Minibinder variants against HisH

The target was imidazole glycerol phosphate synthase subunit HisH from Dechloromonas aromatica.

Target sequence: MTLAGQTIAVIDYGMGNLRSVSKALEHVAGGKQVIVTADPAVVAAAERVVFPGQGAMPDCMRELDARGLRTAVLAAAKDKPFLGICVGEQMLFEHSDEGNVPALGVFAGNVKRFPDEKMHLPTGERLKVPHMGWNEVRQKPHALWSGIADGSRFYFVHSYFVEPADLALVTGICEYGVPFTCAVGRDNIFAVQFHPEKSARDGLQLLKNFVEWQP

Starting binder sequence: DEELKRRVRAMIKFITGEEPPEELMDKAWKKFKKFLEEKKERGEDPSEDELEMMIYSLVMEAIDEYEEEQEEREARQ

Backbone model:
């Protein structure tokens, strides 16, 4: 097996901070090639795939379809090591309340907004939406947490979060006014609400674990 | 536009802890204005959630680019 045959495709459908994601991956790639691409054939040929996203769900779904990437993403999610980031995690679910739109439907469940009426500390102090900042992740066992302490902090910026129908999917939980799912995993798929590319040492460790992951 | 520009500036200050250099502010504003123009061309009116998220996202892109450009300038000296 040659190093030239080991590639990480970062899917470029026009949504996401692809520069930050690709640089973080290159930092931990261990000789694998990181390719930012909108070409479905390059996605299909890659060893593993990173699916980022930012912005509104309707925009992300529209841009993905406009570039003809839906089929390639679904195929990659089926048979390659696959990492979803932020809106890329949310897009794996059936539906989002953001814009009331269907998403990719890989996982059963919905994407919901933080409930305004519950967004406060026990002291009564108001918590702003979107959730912006470093916050602790309570882990459930998964290989991608290797070398990362439970309760480690990651950087969050979002107004919506996934609600899996199957709680067996949940690999991480965070508290921000309410408890919410911040990481999910099944088979070859791992996906997170936070931004590992902006999460310093523990974010880089998660990306390194993904690069080395043999699900 | 002046209100949105103030929000972009405030976001940079929140993230970096300092008043932005004007080069950084101009870079961030250019990115955000392009987003607004694209929305207007599609006849779309972004929600407040969408605006706040895109201000953050585009400011972060601008900061990353600005810092890399500064490192490149220093490396060439």
């Amino acid at each position: 097996m040659t190093l030239a045959g080991q590639t990480i495709a970062v899917i470029d459908y026009g949504m996401g901070n692809l520069r930050s994601v690709s640089k973080a991956l290159e930092h931990v790639a261990g000789g694998k090639q990181v390719i930012v691409t909108a070409d479905p054939a390059v996605v299909a040929a890659a060893e593993r795939v990173v699916f980022p996203g930012q912005g509104a769900m309707p925009d992300c779904m529209r841009e993905l379809d406009a570039r003809g990437l839906r089929t390639a993403v679904l195929a990659a999610a089926k048979d390659k090591p696959f990492l979803g980031i932020c809106v890329g995690e949310q897009m794996l679910f059936e539906h989002s309340d953001e814009g009331n739109v269907p998403a990719l439907g890989v996982f059963a469940g919905n994407v919901k907004r933080f409930p305004d009426e519950k967004m406060h500390l026990p002291t009564g102090e108001r918590l702003k939406v979107p959730h912006m900042g470093w916050n602790e992740v309570r882990q459930k066992p998964h290989a991608l947490w290797s070398g990362i302490a439970d309760g480690s902090r990651f950087y969050f910026v979002h107004s919506y979060f996934v609600e899996p129908a199957d709680l067996a999917l949940v690999t991480g939980i965070c508290e921000y006014g309410v408890p919410f799912t911040c990481a999910v995993g099944r088979d070859n798929i791992f996906a997170v609400q936070f931004h590992p590319e902006k999460s310093a040492r523990d974010g880089l460790q998660l990306l390194k674990n993904f690069v080395e992951w043999q699900p | 536009d002046e209100e949105l520009k103030r929000r972009v500036r405030a976001m940079i200050k929140f993230i970096t802890g300092e008043e932005p250099p004007e080069e950084l502010m101009d870079k961030a504003w250019k990115k955000f204005k392009k987003f607004l123009e694209e929305k207007k061309e599609r006849g779309e009116d972004p929600s407040e959630d969408e605006l706040e998220m895109m201000i953050y996202s585009l400011v972060m892109e601008a900061i990353d680019e600005y810092e890399e450009e500064q490192e490149e300038r220093e490396a060439r000296q």

All structures and outcomes below are model predictions, and none was tested by experiment.

The first design carried E61Q, in helix 3 of the binder, where E61 rested against target N17. The mutation was predicted to improve binding, and this design became the incumbent. Q61 kept that contact and added a hydrogen bond to the backbone of target G16. An amide can donate hydrogen bonds where a carboxylate cannot, which probably suited this target loop.

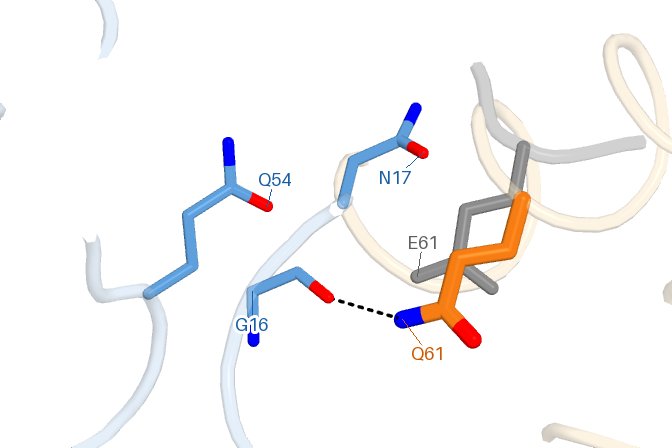
E61Q with target G16, N17 and Q54, showing the old side chain in gray, the new one in orange and target residues in blue. In every panel, a dashed line is a polar contact in that particular model; only those that persist from model to model count as bonds in the text.

S57N replaced a helix 3 serine that touched and hydrogen-bonded to target Q54. Predicted binding was essentially unchanged, so the incumbent stayed. N57 still touched Q54 but lost the hydrogen bond, while binder R42 gained a salt bridge to target D59. Either the serine's bond mattered little or shifts elsewhere made up for it.

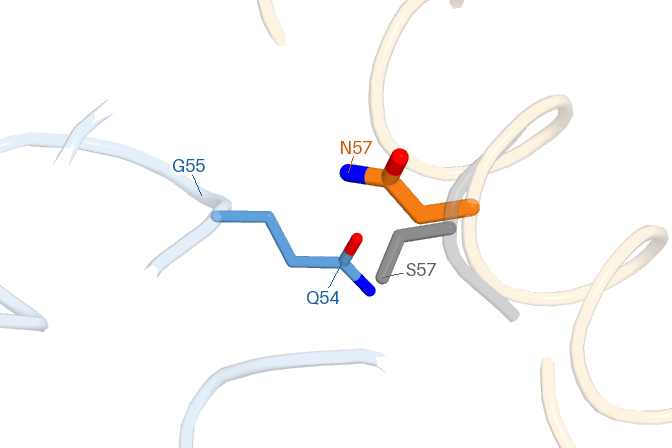
S57N with target Q54 and G55.

D45E/Y56F changed a loop aspartate with no steady target contact and a helix 3 tyrosine that lay against target Y155 and V157. The pair was predicted to impair binding and was dropped. F56 kept both neighbors and reached target M132, but binder M11, D49 and E50 lost contact with target M132, S159 and A56, respectively. That looser packing may have been the cost, though neither mutation could be blamed from this design alone.

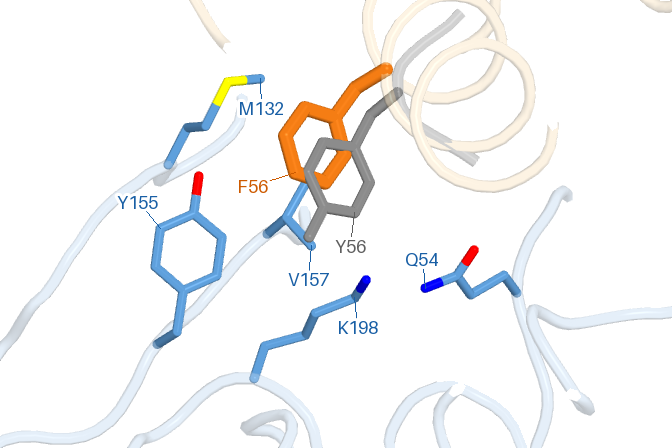
Y56F with target Q54, M132, Y155, V157 and K198.

M53F/D64N altered helix 3 at M53, which touched target V157, and at D64, which hydrogen-bonded to target N17 and formed a salt bridge with target K198. This design was predicted to impair binding severely and was discarded. The binder could no longer be placed reliably on the target, so no new contacts could be read. A rigid ring at 53, the lost charge at 64, or both might have been responsible.

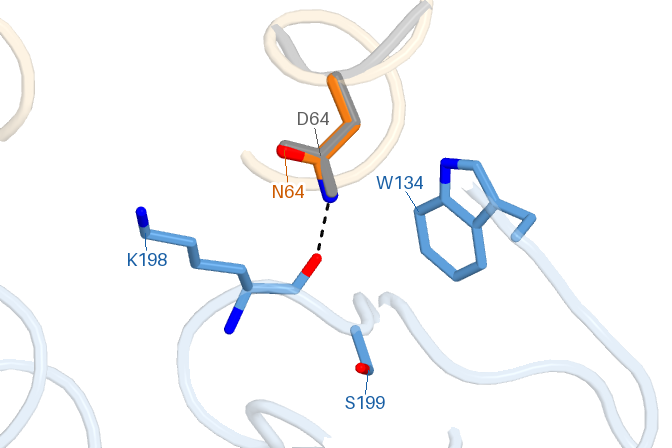
D64N with target W134, K198 and S199, the old binder superimposed on the new pose.

E65Q neutralized a helix 3 glutamate that only grazed target R19. It made no appreciable difference to predicted binding and was not kept. Q65 had no steady target partner, suggesting that this position contributed little.

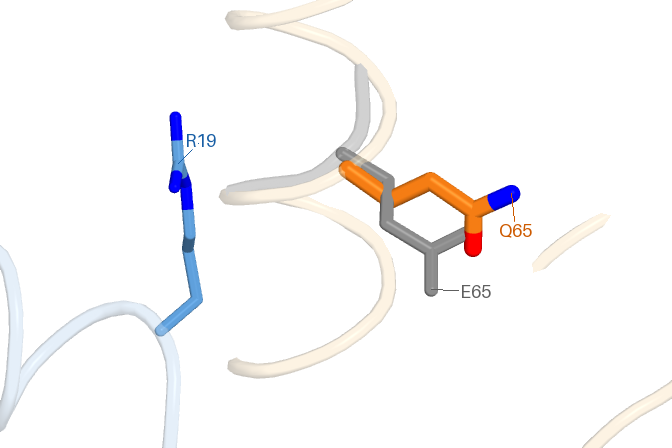
E65Q with target R19.

Next came S57A/M60D, in the middle of helix 3. S57 hydrogen-bonded to target Q54, and M60 leaned on target K198. Together the mutations were predicted to improve binding greatly, and both joined E61Q in the incumbent. A57 still touched Q54, while D60 formed a salt bridge with K198 and a hydrogen bond to target N17. A carboxylate seemed a better match than methionine for this polar, positively charged patch, although the alanine's share was not separated out.

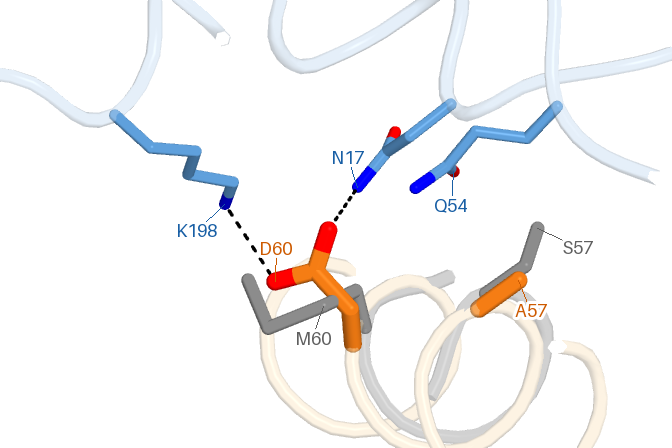
S57A/M60D with target N17, Q54 and K198.

D45E was then tried alone, at the binder loop position that lacked a steady target contact. Predicted binding held level, and the incumbent was retained. E45 found no partner either. This pointed toward Y56F as the cause of the earlier D45E/Y56F loss, with the caveat that the incumbent had changed in between.

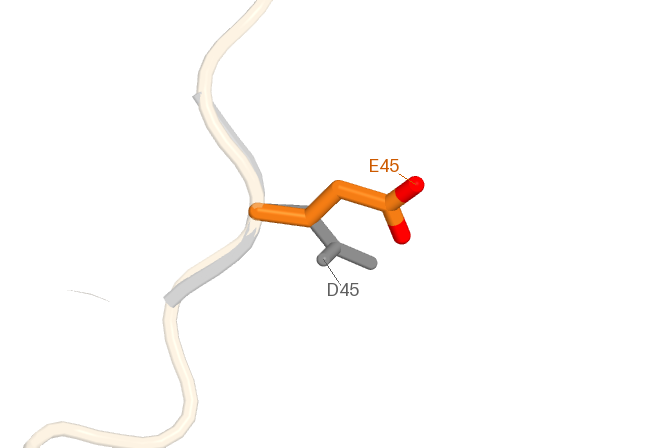
D45E, with no target residue near enough to draw.

Y56W/Q61Y enlarged two helix 3 residues. Y56 sat against target M132, Y155 and V157, while Q61 touched target N17 and hydrogen-bonded to the backbone of target G16. The design was predicted neither to improve nor to impair binding and was set aside. W56 kept the same neighbors, and Y61 touched N17 without the backbone bond. New contacts elsewhere, including a backbone hydrogen bond from binder D64 to target R19, may have offset that loss.

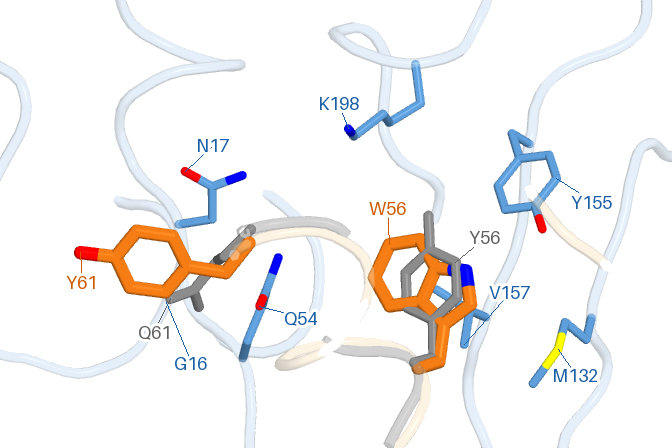
Y56W/Q61Y with target G16, N17, Q54, M132, Y155, V157 and K198.

Y56W/Q61H again replaced the tyrosine on the target's hydrophobic strand residues and the glutamine bonded to target G16. Binding was predicted to stay about the same, and the incumbent stood. W56 additionally reached target H195, and H61 hydrogen-bonded to the backbone of target G16 and N17. As in the preceding design, binder M53 lost contact with target V157 and H158, which possibly cancelled any gain.

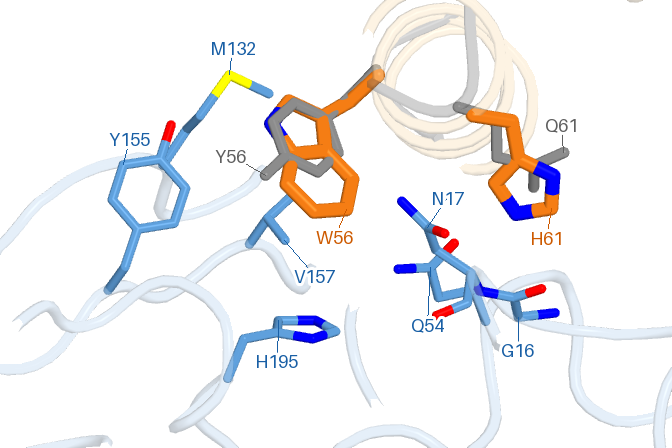
Y56W/Q61H with target G16, N17, Q54, M132, Y155, V157 and H195.

E50H/D64G removed two acids from helix 3. E50 touched target A56 and sat near the like charge of target D59, while D64 bonded to target N17 and K198. The combination was predicted to improve binding and became the incumbent. H50 stayed against A56 and hydrogen-bonded to D59, whereas G64 only brushed target N17 and R19. Relief of charge repulsion was a plausible reason, and binder D60, already engaging N17 and K198, may have made D64 dispensable. Neither mutation was tried alone.

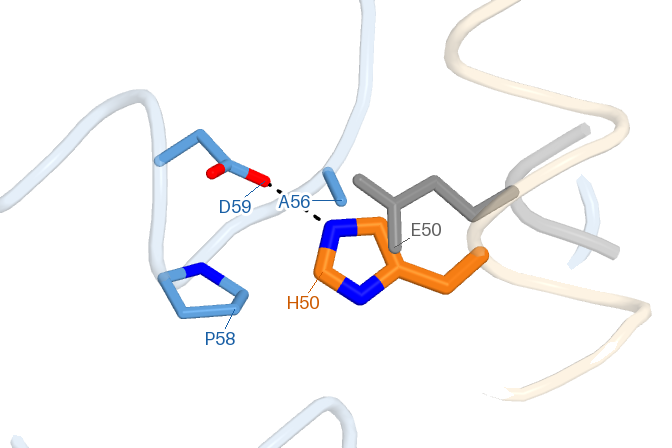
E50H with target A56, P58 and D59.

R42F/M53N changed a helix 2 arginine lying against the similarly charged target R62, and the helix 3 methionine that contacted target P130, V157 and H158. Predicted binding scarcely moved, and neither mutation was kept. F42 touched R62 without the repulsion, and N53 exchanged the methionine's packing for a hydrogen bond to target E98. The changes may have balanced, or each may have been minor.

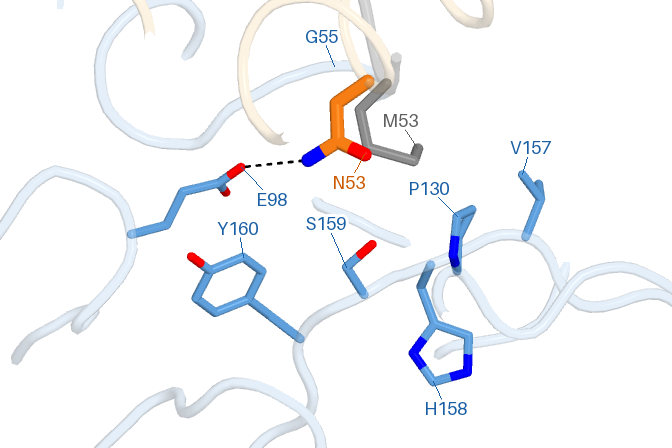
M53N with target G55, E98, P130, V157, H158, S159 and Y160.

R42Y/D60N replaced that same arginine beside target R62, along with the aspartate that now hydrogen-bonded to target N17 and Q54 and paired with target K198. The mutations were predicted to impair binding sharply and were rejected. Y42 made only faint contact with R62. N60 kept its packing and backbone hydrogen bond with N17 but lost the side-chain hydrogen bonds and salt bridge, and binder Q61 let go of target G16. Since an aromatic residue at 42 had been tolerated in R42F/M53N, the missing charge at 60 was the likelier cause.

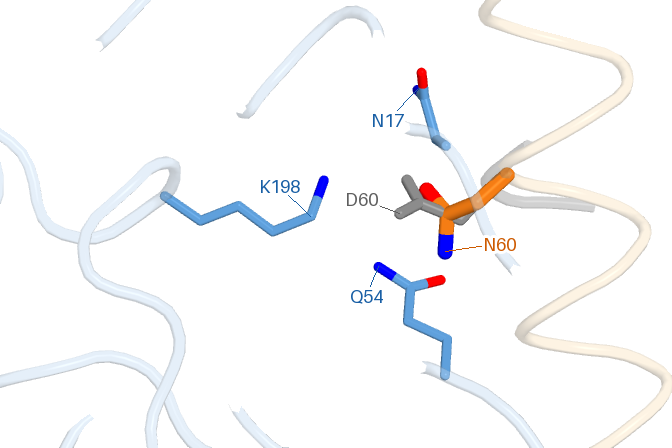
D60N with target N17, Q54 and K198.

In Q61L/E71Y, the outgoing glutamine hydrogen-bonded to the backbone of target G14 and G16, and the glutamate, farther along helix 3, formed salt bridges with target R19 and K23. A large impairment of binding was predicted, leaving the incumbent in place. L61 merely skimmed target G16, N17 and R19, and Y71 had no steady contact. Both sets of lost polar interactions could have mattered. However, Y56W/Q61Y had given up the backbone bond without a net penalty, so that loss alone might not explain the result.

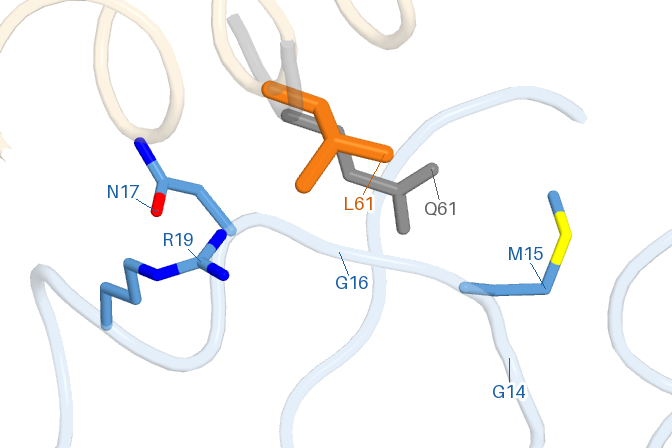
Q61L with target G14, M15, G16, N17 and R19.

E44Q/E71D changed a loop glutamate salt-bridged to target R62 and the helix 3 glutamate that paired with target R19 and K23. This was predicted to impair binding slightly, and the design was not adopted. Q44 hardly reached R62, and D71 held R19 but not K23. Lost charge at 44 and shorter reach at 71 could each have contributed.

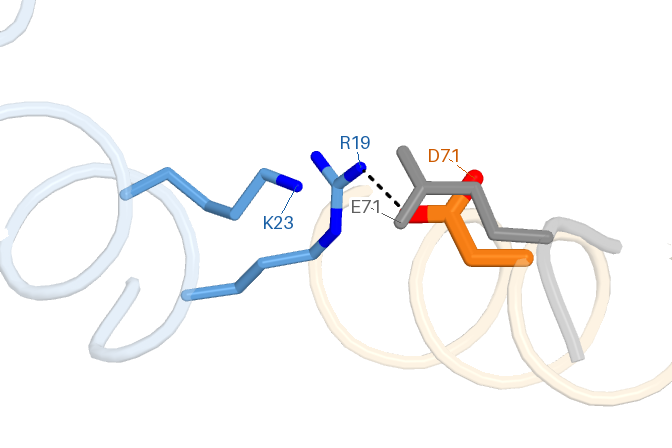
E71D with target R19 and K23.

The best design overall carried E50H/S57A/M60D/E61Q/D64G. It was predicted to bind far better than the start, and its interface was modelled with confidence.

Final binder sequence: DEELKRRVRAMIKFITGEEPPEELMDKAWKKFKKFLEEKKERGEDPSEDHLEMMIYALVDQAIGEYEEEQEEREARQ

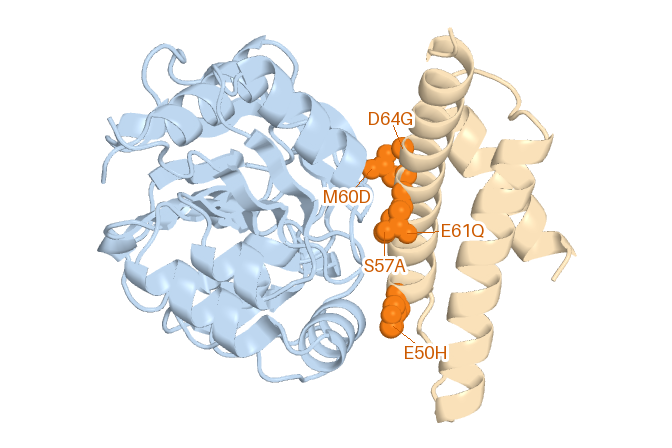
The whole final complex, with the target pale blue, the binder pale orange and side chains that differ from the start as orange spheres.

Taken together, the predictions favored a binder whose third helix matched the target's polar loops. The strongest case was for aspartate at binder position 60, engaging target N17, Q54 and K198, accompanied by a small alanine at 57. At binder 61, glutamine was favored over glutamate and bonded to the backbone of target G14 and G16, while histidine and tyrosine were tolerated alongside W56. Near target D59, the favored design had a hydrogen-bonding histidine at 50 in place of an acid, together with glycine at 64.

Around this center, binder M53 and Y56 covered the target's P130, V157 and H158 surface, and glutamates at binder 44, 68 and 71 met the positive charges of target R62, R19 and K23. Conservative changes at binder 45 and 65 made little difference. On the evidence of paired mutations, the predictions argued against neutralizing D60, placing phenylalanine at 53 or 56, replacing the polar residues at 61 and 71 with hydrophobic ones and, more mildly, weakening the outer salt bridges.